The target is a DUF1428 domain-containing protein from Alphaproteobacteria.

Target sequence: MSYVNDSVTPVPSDARDAYVASAKQAWALLAEYGALEISENWGDKVPSGQHTDFLRAVDLRDDETIVFSWVRWPDRDTAERCEAAMQNDHRFGALPMPFDGTRMIYGGFTNLFTARADDTPPR

Starting binder sequence: SLEELIEAAIKAAEEGSEEAREEVYRAVSEYIKKELGKDFNPPQLAWLANQLIRALEELAAERRRRRRQ

Computed backbone of the complex, before any changes:
């Protein structure tokens, strides 16, 4: 059963290129530990809500943009081995991280369902 | 302790070795867990370690400049 780590990060709006460069470096390490996919998504239309929203979740500031991210793992054990390695493999601490990490949110999720459009050509 | 972290950072700056950098990261990670709390998520721990290491490198460089020997 696949496993996903999701995060929401408040990134300075003028740091988009630096964030993408950071994410590419992080991917090399994550792929080494067995990650299957990374996706980094720059906020465009992120509305406020009546009770809560993405903006409040990270206490977004006026000069920041929401980044919604996930990393897909083959299973929970593989993801957990990487999490343990983040505490010991100094290469994770050497990554450029052009954002306020104290306000990011992060969690692990068991994949319940995934569907992709199938574009099988006719015979 | 903080003093042990600064000395480790000085050693890493003088040696430039991967082993010395790894020792600094491990010591910083333990310091964060012990002194700042256990509830940081893994990316936050890496972020905090990065911030602290940069501060330690600045302090180490300043101490090296002030030492005549």
């Amino acid at each position: 059963m696949s496993y996903v780590n999701d995060s929401v990060t408040p990134v300075p709006s003028d740091a988009r290129d630096a964030y993408v460069a950071s994410a590419k470096q992080a991917w090399a390490l994550l792929a080494e530990y067995g990650a299957l996919e990374i996706s980094e998504n720059w906020g465009d239309k992120v509305p406020s809500g009546q009770h809560t929203d993405f903006l409040r979740a990270v206490d977004l500031r006026d000069d920041e943009t929401i980044v919604f991210s996930w990393v897909r793992w083959p299973d929970r054990d593989t993801a957990e081995r990487c999490e343990a390695a983040m505490q010991n493999d100094h290469r994770f601490g050497a990554l450029p991280m052009p954002f306020d990490g104290t306000r990011m949110i992060y969690g692990g999720f068991t994949n319940l369902f995934t569907a992709r459009a199938d574009d099988t050509p006719p015979r | 302790s903080l003093e042990e972290l600064i000395e480790a950072a000085i050693k890493a700056a003088e040696e430039g070795s991967e082993e010395a950098r790894e020792e600094v990261y491990r010591a910083v990670s333990e310091y964060i867990k012990k002194e700042l709390g256990k509830d940081f998520n893994p990316p936050q721990l890496a972020w905090l370690a990065n911030q602290l290491i940069r501060a330690l490198e600045e302090l180490a460089a300043e101490r090296r400049r002030r030492r005549r020997q």

All structures and binding outcomes here are computed predictions, with no affinity measurements behind them.

## Round 1: positions 42 and 43

The binder was mutated from P to D at position 42 and P to I at position 43, and the pair was predicted to bind worse than the starting design, which remained the parent. These prolines began the binder's third helix, with P42 against target E83, M86 and Y106, and P43 against target M104 and Y106. The mutant could not be placed reliably. Lost ring contacts or charge repulsion from E83 could have been responsible.

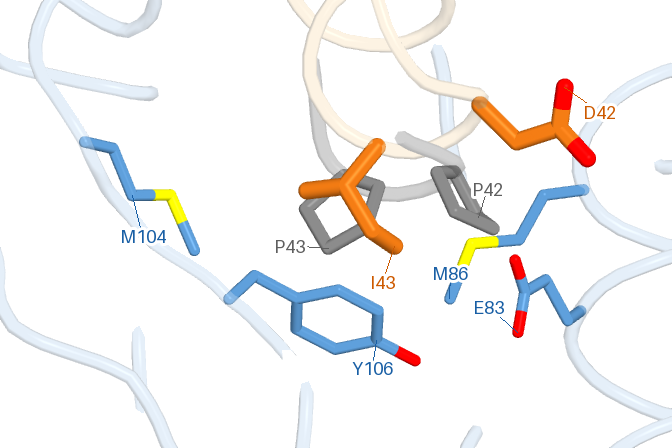
P to D at position 42 and P to I at position 43 near target E83, M86, M104 and Y106, with old side chains gray, new ones orange and target residues blue. Each close-up shows one of several predicted models, with close polar atoms joined by dashes; some don't hold up in repeat predictions, and the text doesn't count them.

## Round 2: positions 18 and 44

Changing E to Y at position 18 and Q to R at position 44 had a negative predicted effect. In the binder's second helix, E18 had hydrogen-bonded to target H90, which Y18 only grazed. In the third, R44 kept the hydrogen bonds of Q44 to the target backbone at G101 and M104, but lost the one at T102 and the packing against M104. Binder S29 gained contact with target Q87, but the parent was kept.

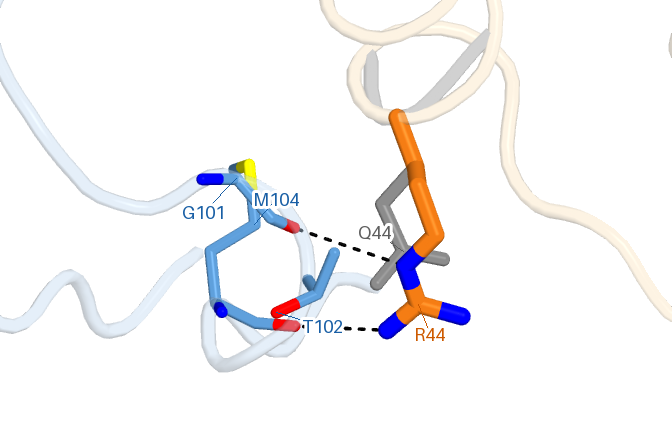
Q to R at position 44, with target G101, T102 and M104.

## Round 3: position 47

W to V at position 47 was disfavored by the calculation and dropped. From the third helix, W47 had lain across target M97, F99, D100, G101 and T102 and hydrogen-bonded to the F99 backbone. With valine, no dependable binding arrangement emerged, probably because such a short side chain could not cover the same surface.

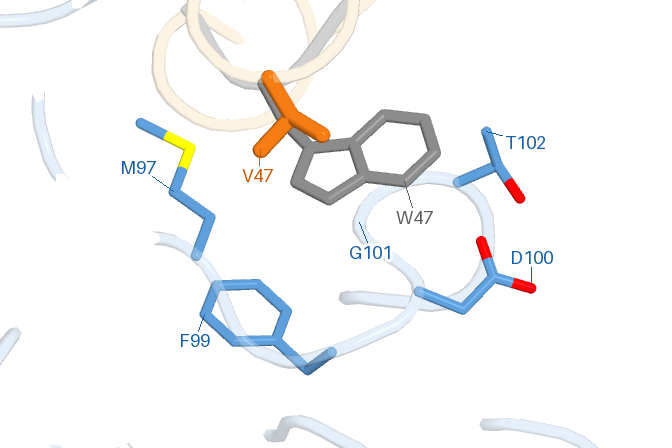
W to V at position 47, with target M97 and F99 through T102.

## Round 4: position 42

P to K at position 42 was predicted to diminish binding and was not kept. Lysine still touched target E83 but left M86 and Y106. Binder F40 gained contact with target T102, while binder P43 and Q44 lost their packing against target M104 and binder K33 lost its hydrogen bond to target Q87. A positive charge beside E83 was apparently no substitute for proline's compact fit.

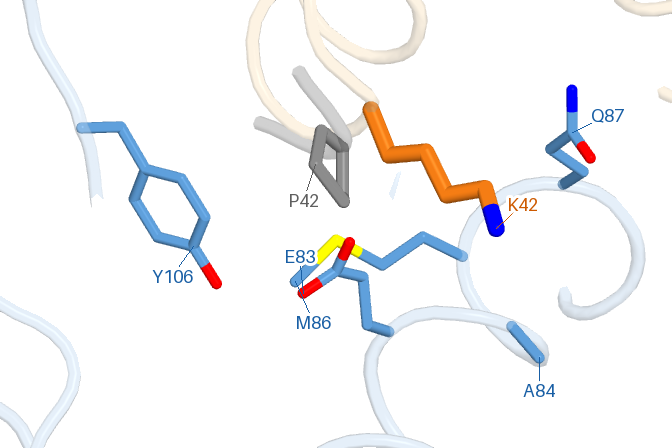
P to K at position 42, with target E83, M86, Q87 and Y106.

## Round 5: position 21

With R to Y at position 21, the design was predicted to bind worse, so the parent stood. R21, in the second helix, had rested against target H90, whereas Y21 made no lasting contact with the target. Aromatic rings can stack with histidine, but arginine's flexible reach seemed better suited to this spot.

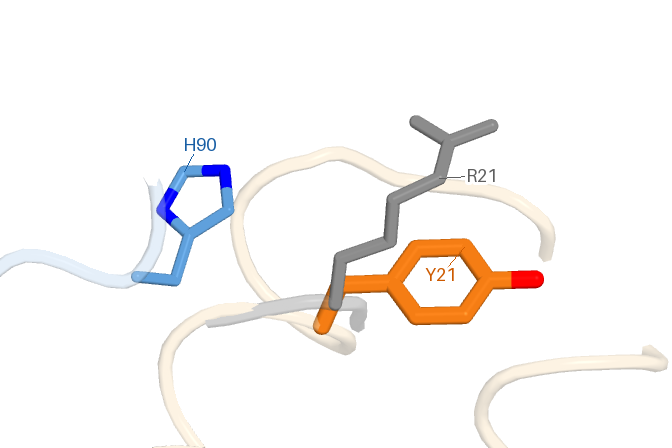
R to Y at position 21, with target H90.

## Round 6: positions 18 and 43

For E to M at position 18 with P to E at position 43, the predicted effect was negative, and neither was retained. The model no longer settled on a clear complex. Methionine could not replicate the hydrogen bond from E18 to target H90, and glutamate put a charge where P43 had met the largely nonpolar target M104 and Y106. Either could have mattered.

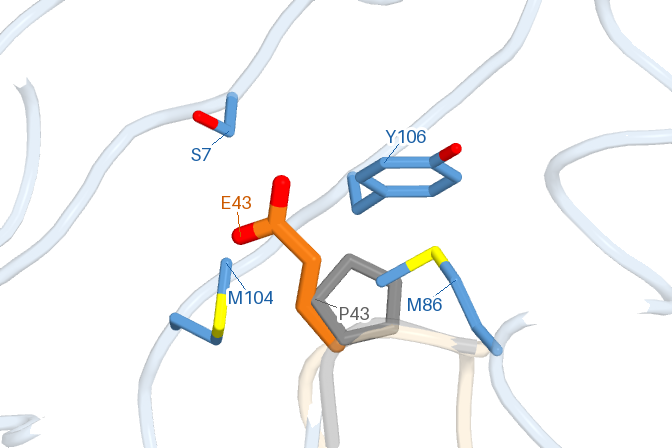
P to E at position 43, with target M86, M104 and Y106.

## Round 7: positions 25 and 43

Y to Q at position 25 and P to S at position 43 were together disfavored by the calculation, leaving the parent in place. Y25, in the second helix, had hydrogen-bonded to the backbone of target M86 and nestled against Q87 through H90 and G93. The mutant's placement was uncertain. Losing that broad ring was a plausible cause, but so was removing P43 from target M104 and Y106.

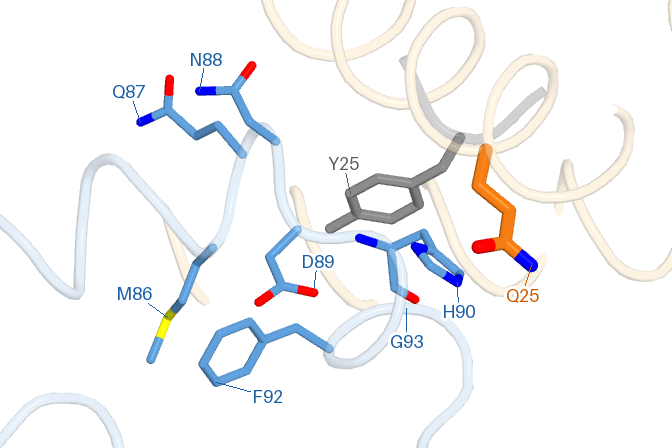
Y to Q at position 25, overlaid on the parent's pose, with target M86 through H90, F92 and G93.

## Round 8: position 50

N to S at position 50 left predicted binding about the same and was not adopted. N50, in the third helix, had hydrogen-bonded to the target backbone at G93 and L95 and touched G93 and M97. The shorter serine kept only the G93 interactions, suggesting that the others were dispensable here.

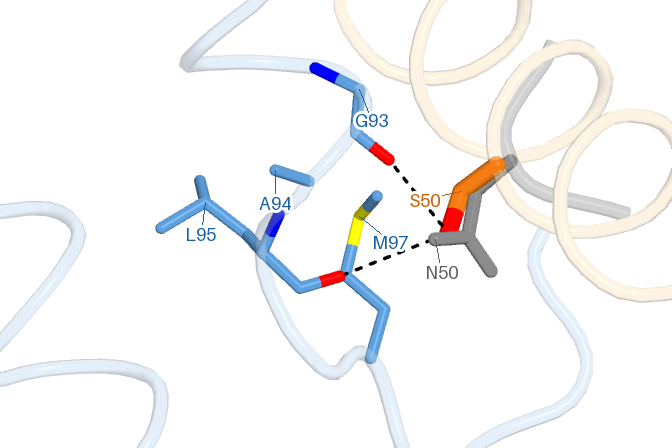
N to S at position 50, with target G93, A94, L95 and M97.

## Round 9: positions 21 and 50

The variant with R to N at position 21 and N to F at position 50 was predicted to bind worse and was set aside. It gave no trustworthy docked structure. N21 may have been too short to reach target H90, while the bulky F50 side chain could not form the former hydrogen bonds to target G93 and L95.

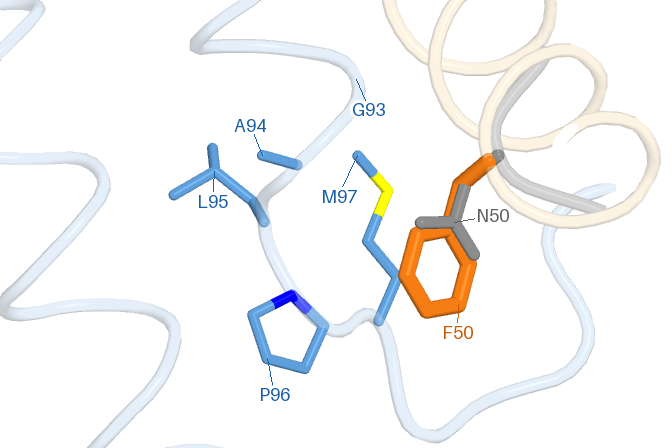
N to F at position 50, with target G93 through M97.

## Round 10: positions 22 and 47

E to N at position 22 together with W to Y at position 47 was predicted to boost binding, and this design became the parent. In the second helix, E22 had simply leaned on target H90, whereas N22 hydrogen-bonded to its backbone. Y47 still covered target M97, D100, G101 and T102, though it gave up the interactions with F99.

Other contacts shifted too. Binder R26 reached target N88, binder N41 hydrogen-bonded to the target M104 backbone, and binder Q44 settled against target T102 while losing its G101 hydrogen bond and M104 packing. Binder A46 drew away from target F92. Neither mutation was tested alone, so the credit could not be divided.

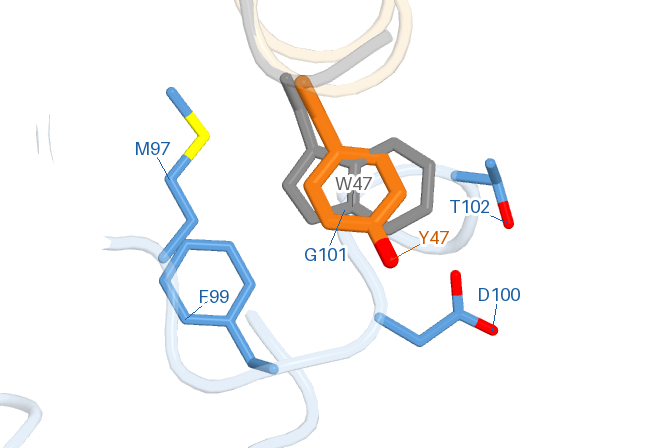
W to Y at position 47, with target M97 and F99 through T102.

## Round 11: positions 42 and 50

Combining P to F at position 42 with N to T at position 50 had a strongly negative predicted effect, and both were discarded. F42 touched target E83, M86 and Q87 but not Y106, and neighboring binder N41 lost its hydrogen bond to target M104. T50 held target G93 but lost the L95 hydrogen bond. Since serine had lost that bond harmlessly, F42 was the likelier culprit, although threonine's branching could also have contributed.

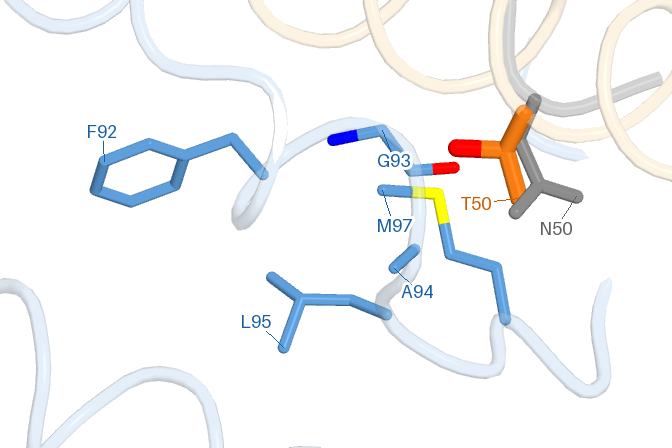
N to T at position 50, with target F92 through L95 and M97.

## Round 12: position 29

S to V at position 29 was favored by the calculation and carried into the new parent. S29, in the second helix, had only brushed target Q87, while V29 sat firmly against it. Glutamine has a nonpolar stem beneath its polar tip, and valine probably supplied enough bulk to close the gap beside it.

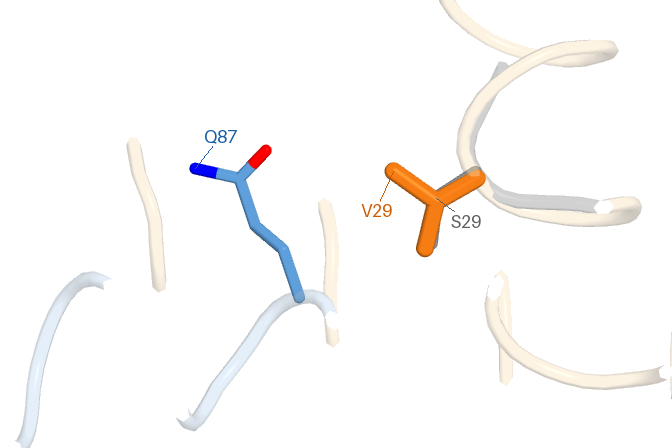
S to V at position 29, with target Q87.

## Round 13: position 42

P to Q at position 42 was predicted to bind worse, and proline stayed. Q42 kept contact with target E83 and gained a hydrogen bond to Q87, but left M86 and Y106, while binder L45 lost contact with target Q87. As with lysine and phenylalanine, the replacement gave up Y106, suggesting that proline's fit there was worth more than a new polar contact.

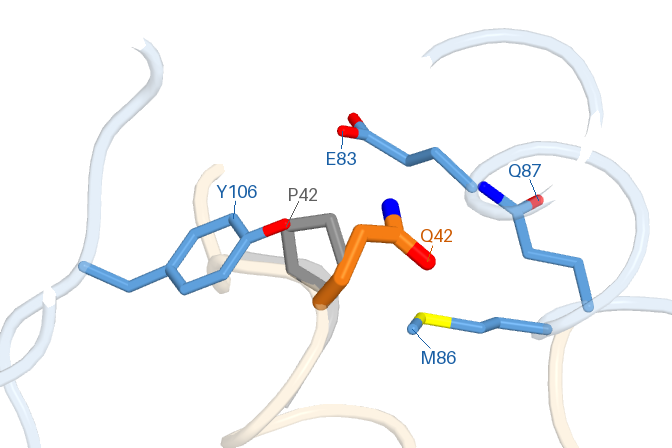
P to Q at position 42, with target E83, M86, Q87 and Y106.

## Round 14: positions 29 and 45

V to P at position 29 and L to N at position 45 were predicted to diminish binding greatly, so the parent was unchanged. V29 and the third helix's L45 had both pressed against target Q87, which their replacements hardly reached. Hydrogen bonds from binder K33 to target Q87 and binder N50 to target L95 disappeared, though binder P43 gained contact with target M86. Besides the lost nonpolar packing, a proline within the second helix may have distorted it.

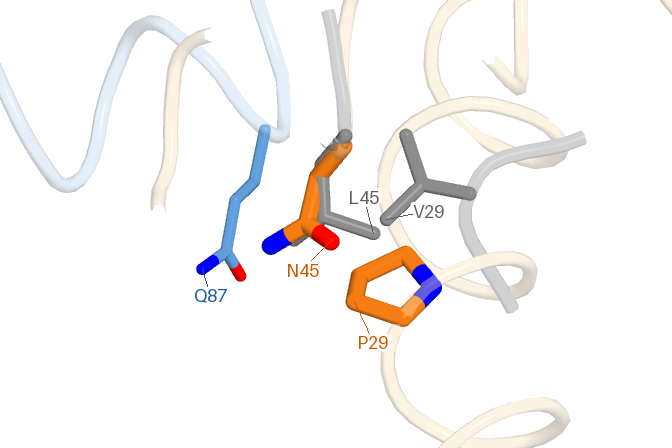
V to P at position 29 and L to N at position 45, with target Q87.

## Round 15: positions 18 and 29

The calculation strongly disfavored E to R at position 18 paired with V to A at position 29, and neither went forward. R18 lost the hydrogen bond to target H90 and scarcely touched it, while A29 no longer held contact with target Q87. Alanine probably reopened the gap that valine had filled, but the charge reversal could have shared the blame.

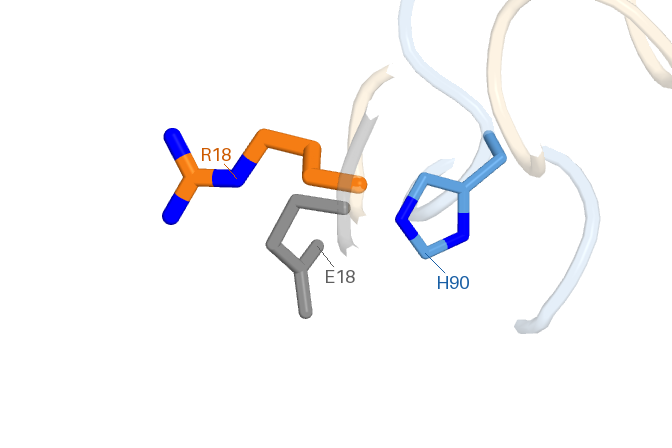
E to R at position 18, with target H90.

## Round 16: positions 18 and 66

E to D at position 18 and R to E at position 66 had an essentially neutral predicted effect, and the parent was retained. D18 preserved the hydrogen bond to target H90, so a shorter acid appeared sufficient. Position 66, near the end of the third helix, had no persistent target contact with either charge.

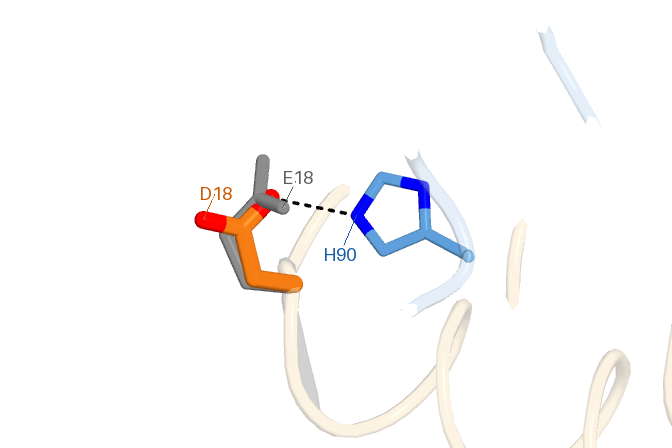
E to D at position 18, with target H90.

## Round 17: positions 18 and 53

With E to D at position 18 and I to V at position 53, the design was predicted to bind about as well as the parent and did not replace it. D18 again hydrogen-bonded to target H90. At position 53, in the third helix, neither isoleucine nor valine engaged the target consistently.

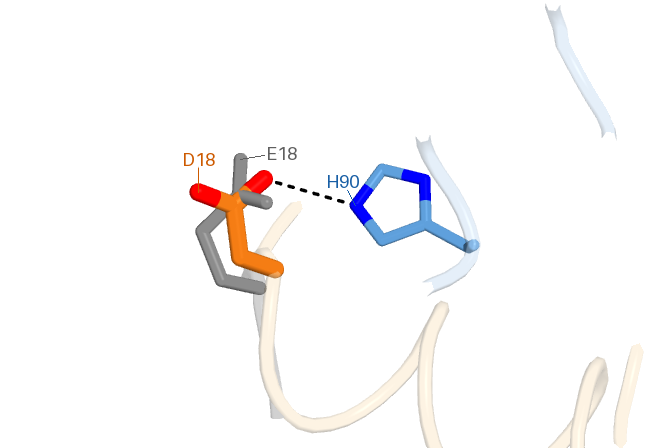
E to D at position 18, with target H90.

## Round 18: positions 46 and 53

A to V at position 46 along with I to V at position 53 was predicted to bind better, and both entered the parent. A46, in the third helix, had only skimmed target M86, F92, G93 and M97, whereas V46 fitted against the hydrophobic M86 and F92. V53 still lacked stable target contact and had been part of a neutral pair in round 17, so the added bulk at position 46 was the likely source of the gain.

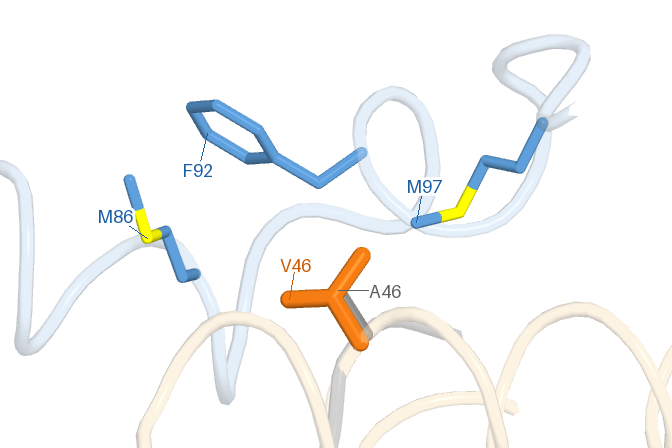
A to V at position 46, with target M86, F92 and M97.

## Round 19: positions 29 and 45

For V to Q at position 29 and L to M at position 45, the predicted effect was negative, and the parent was kept. Q29 stayed against target Q87 and added a hydrogen bond to its backbone, but M45 lost the contact that leucine had made there, and binder K33 lost its hydrogen bond to the same residue. The new bond apparently did not make up for those losses.

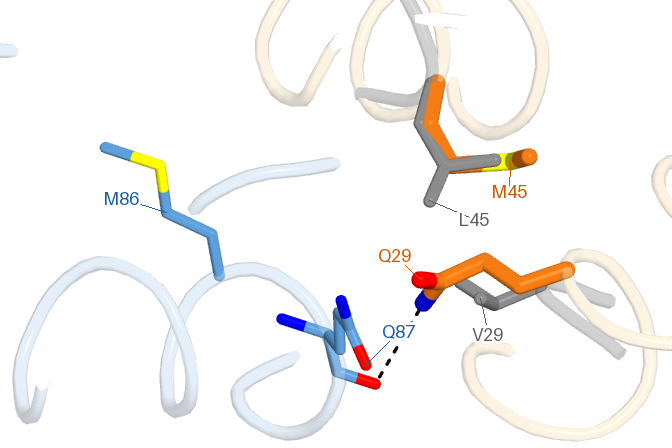
V to Q at position 29 and L to M at position 45, with target M86 and Q87.

## The final design

The best design came from round 18 and was predicted to bind far better than the start, with a confidently modelled interface. It carried E to N at position 22, S to V at position 29, A to V at position 46, W to Y at position 47 and I to V at position 53.

Final binder sequence: SLEELIEAAIKAAEEGSEEARNEVYRAVVEYIKKELGKDFNPPQLVYLANQLVRALEELAAERRRRRRQ

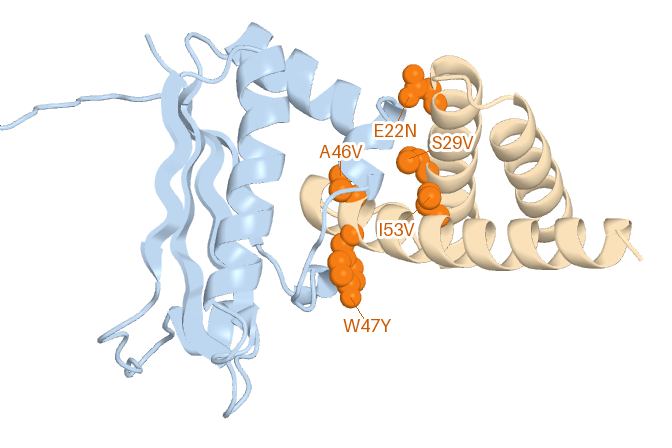
The final complex, with the target pale blue, the binder pale orange and side chains that differ from the start as orange spheres.

## What the predictions favored

In the binder's second helix, the predictions favored surrounding target H90 with an acid at position 18 (E or D), R21 and N22, while Y25 spanned target M86 through H90 and G93. Target Q87 was best served by branched nonpolar side chains, V29 and L45, alongside a hydrogen bond from binder K33.

In the third helix, the calculation preferred P42 and P43 against target Y106, valine at position 46 against target M86 and F92, and an aromatic ring at position 47 over target M97 and D100 through T102. Binder N41, Q44 and N50 hydrogen-bonded to the target backbone, with serine also tolerated at position 50.

The clearest things to avoid were replacing P42, shrinking position 47 to valine and putting tyrosine at position 21. Replacing P43, Y25, Q44 or L45, removing the acid at position 18, and moving away from V29 were also disfavored, though only tested in pairs. Overall, the predictions favored modest nonpolar additions that filled gaps while leaving neighboring contacts intact.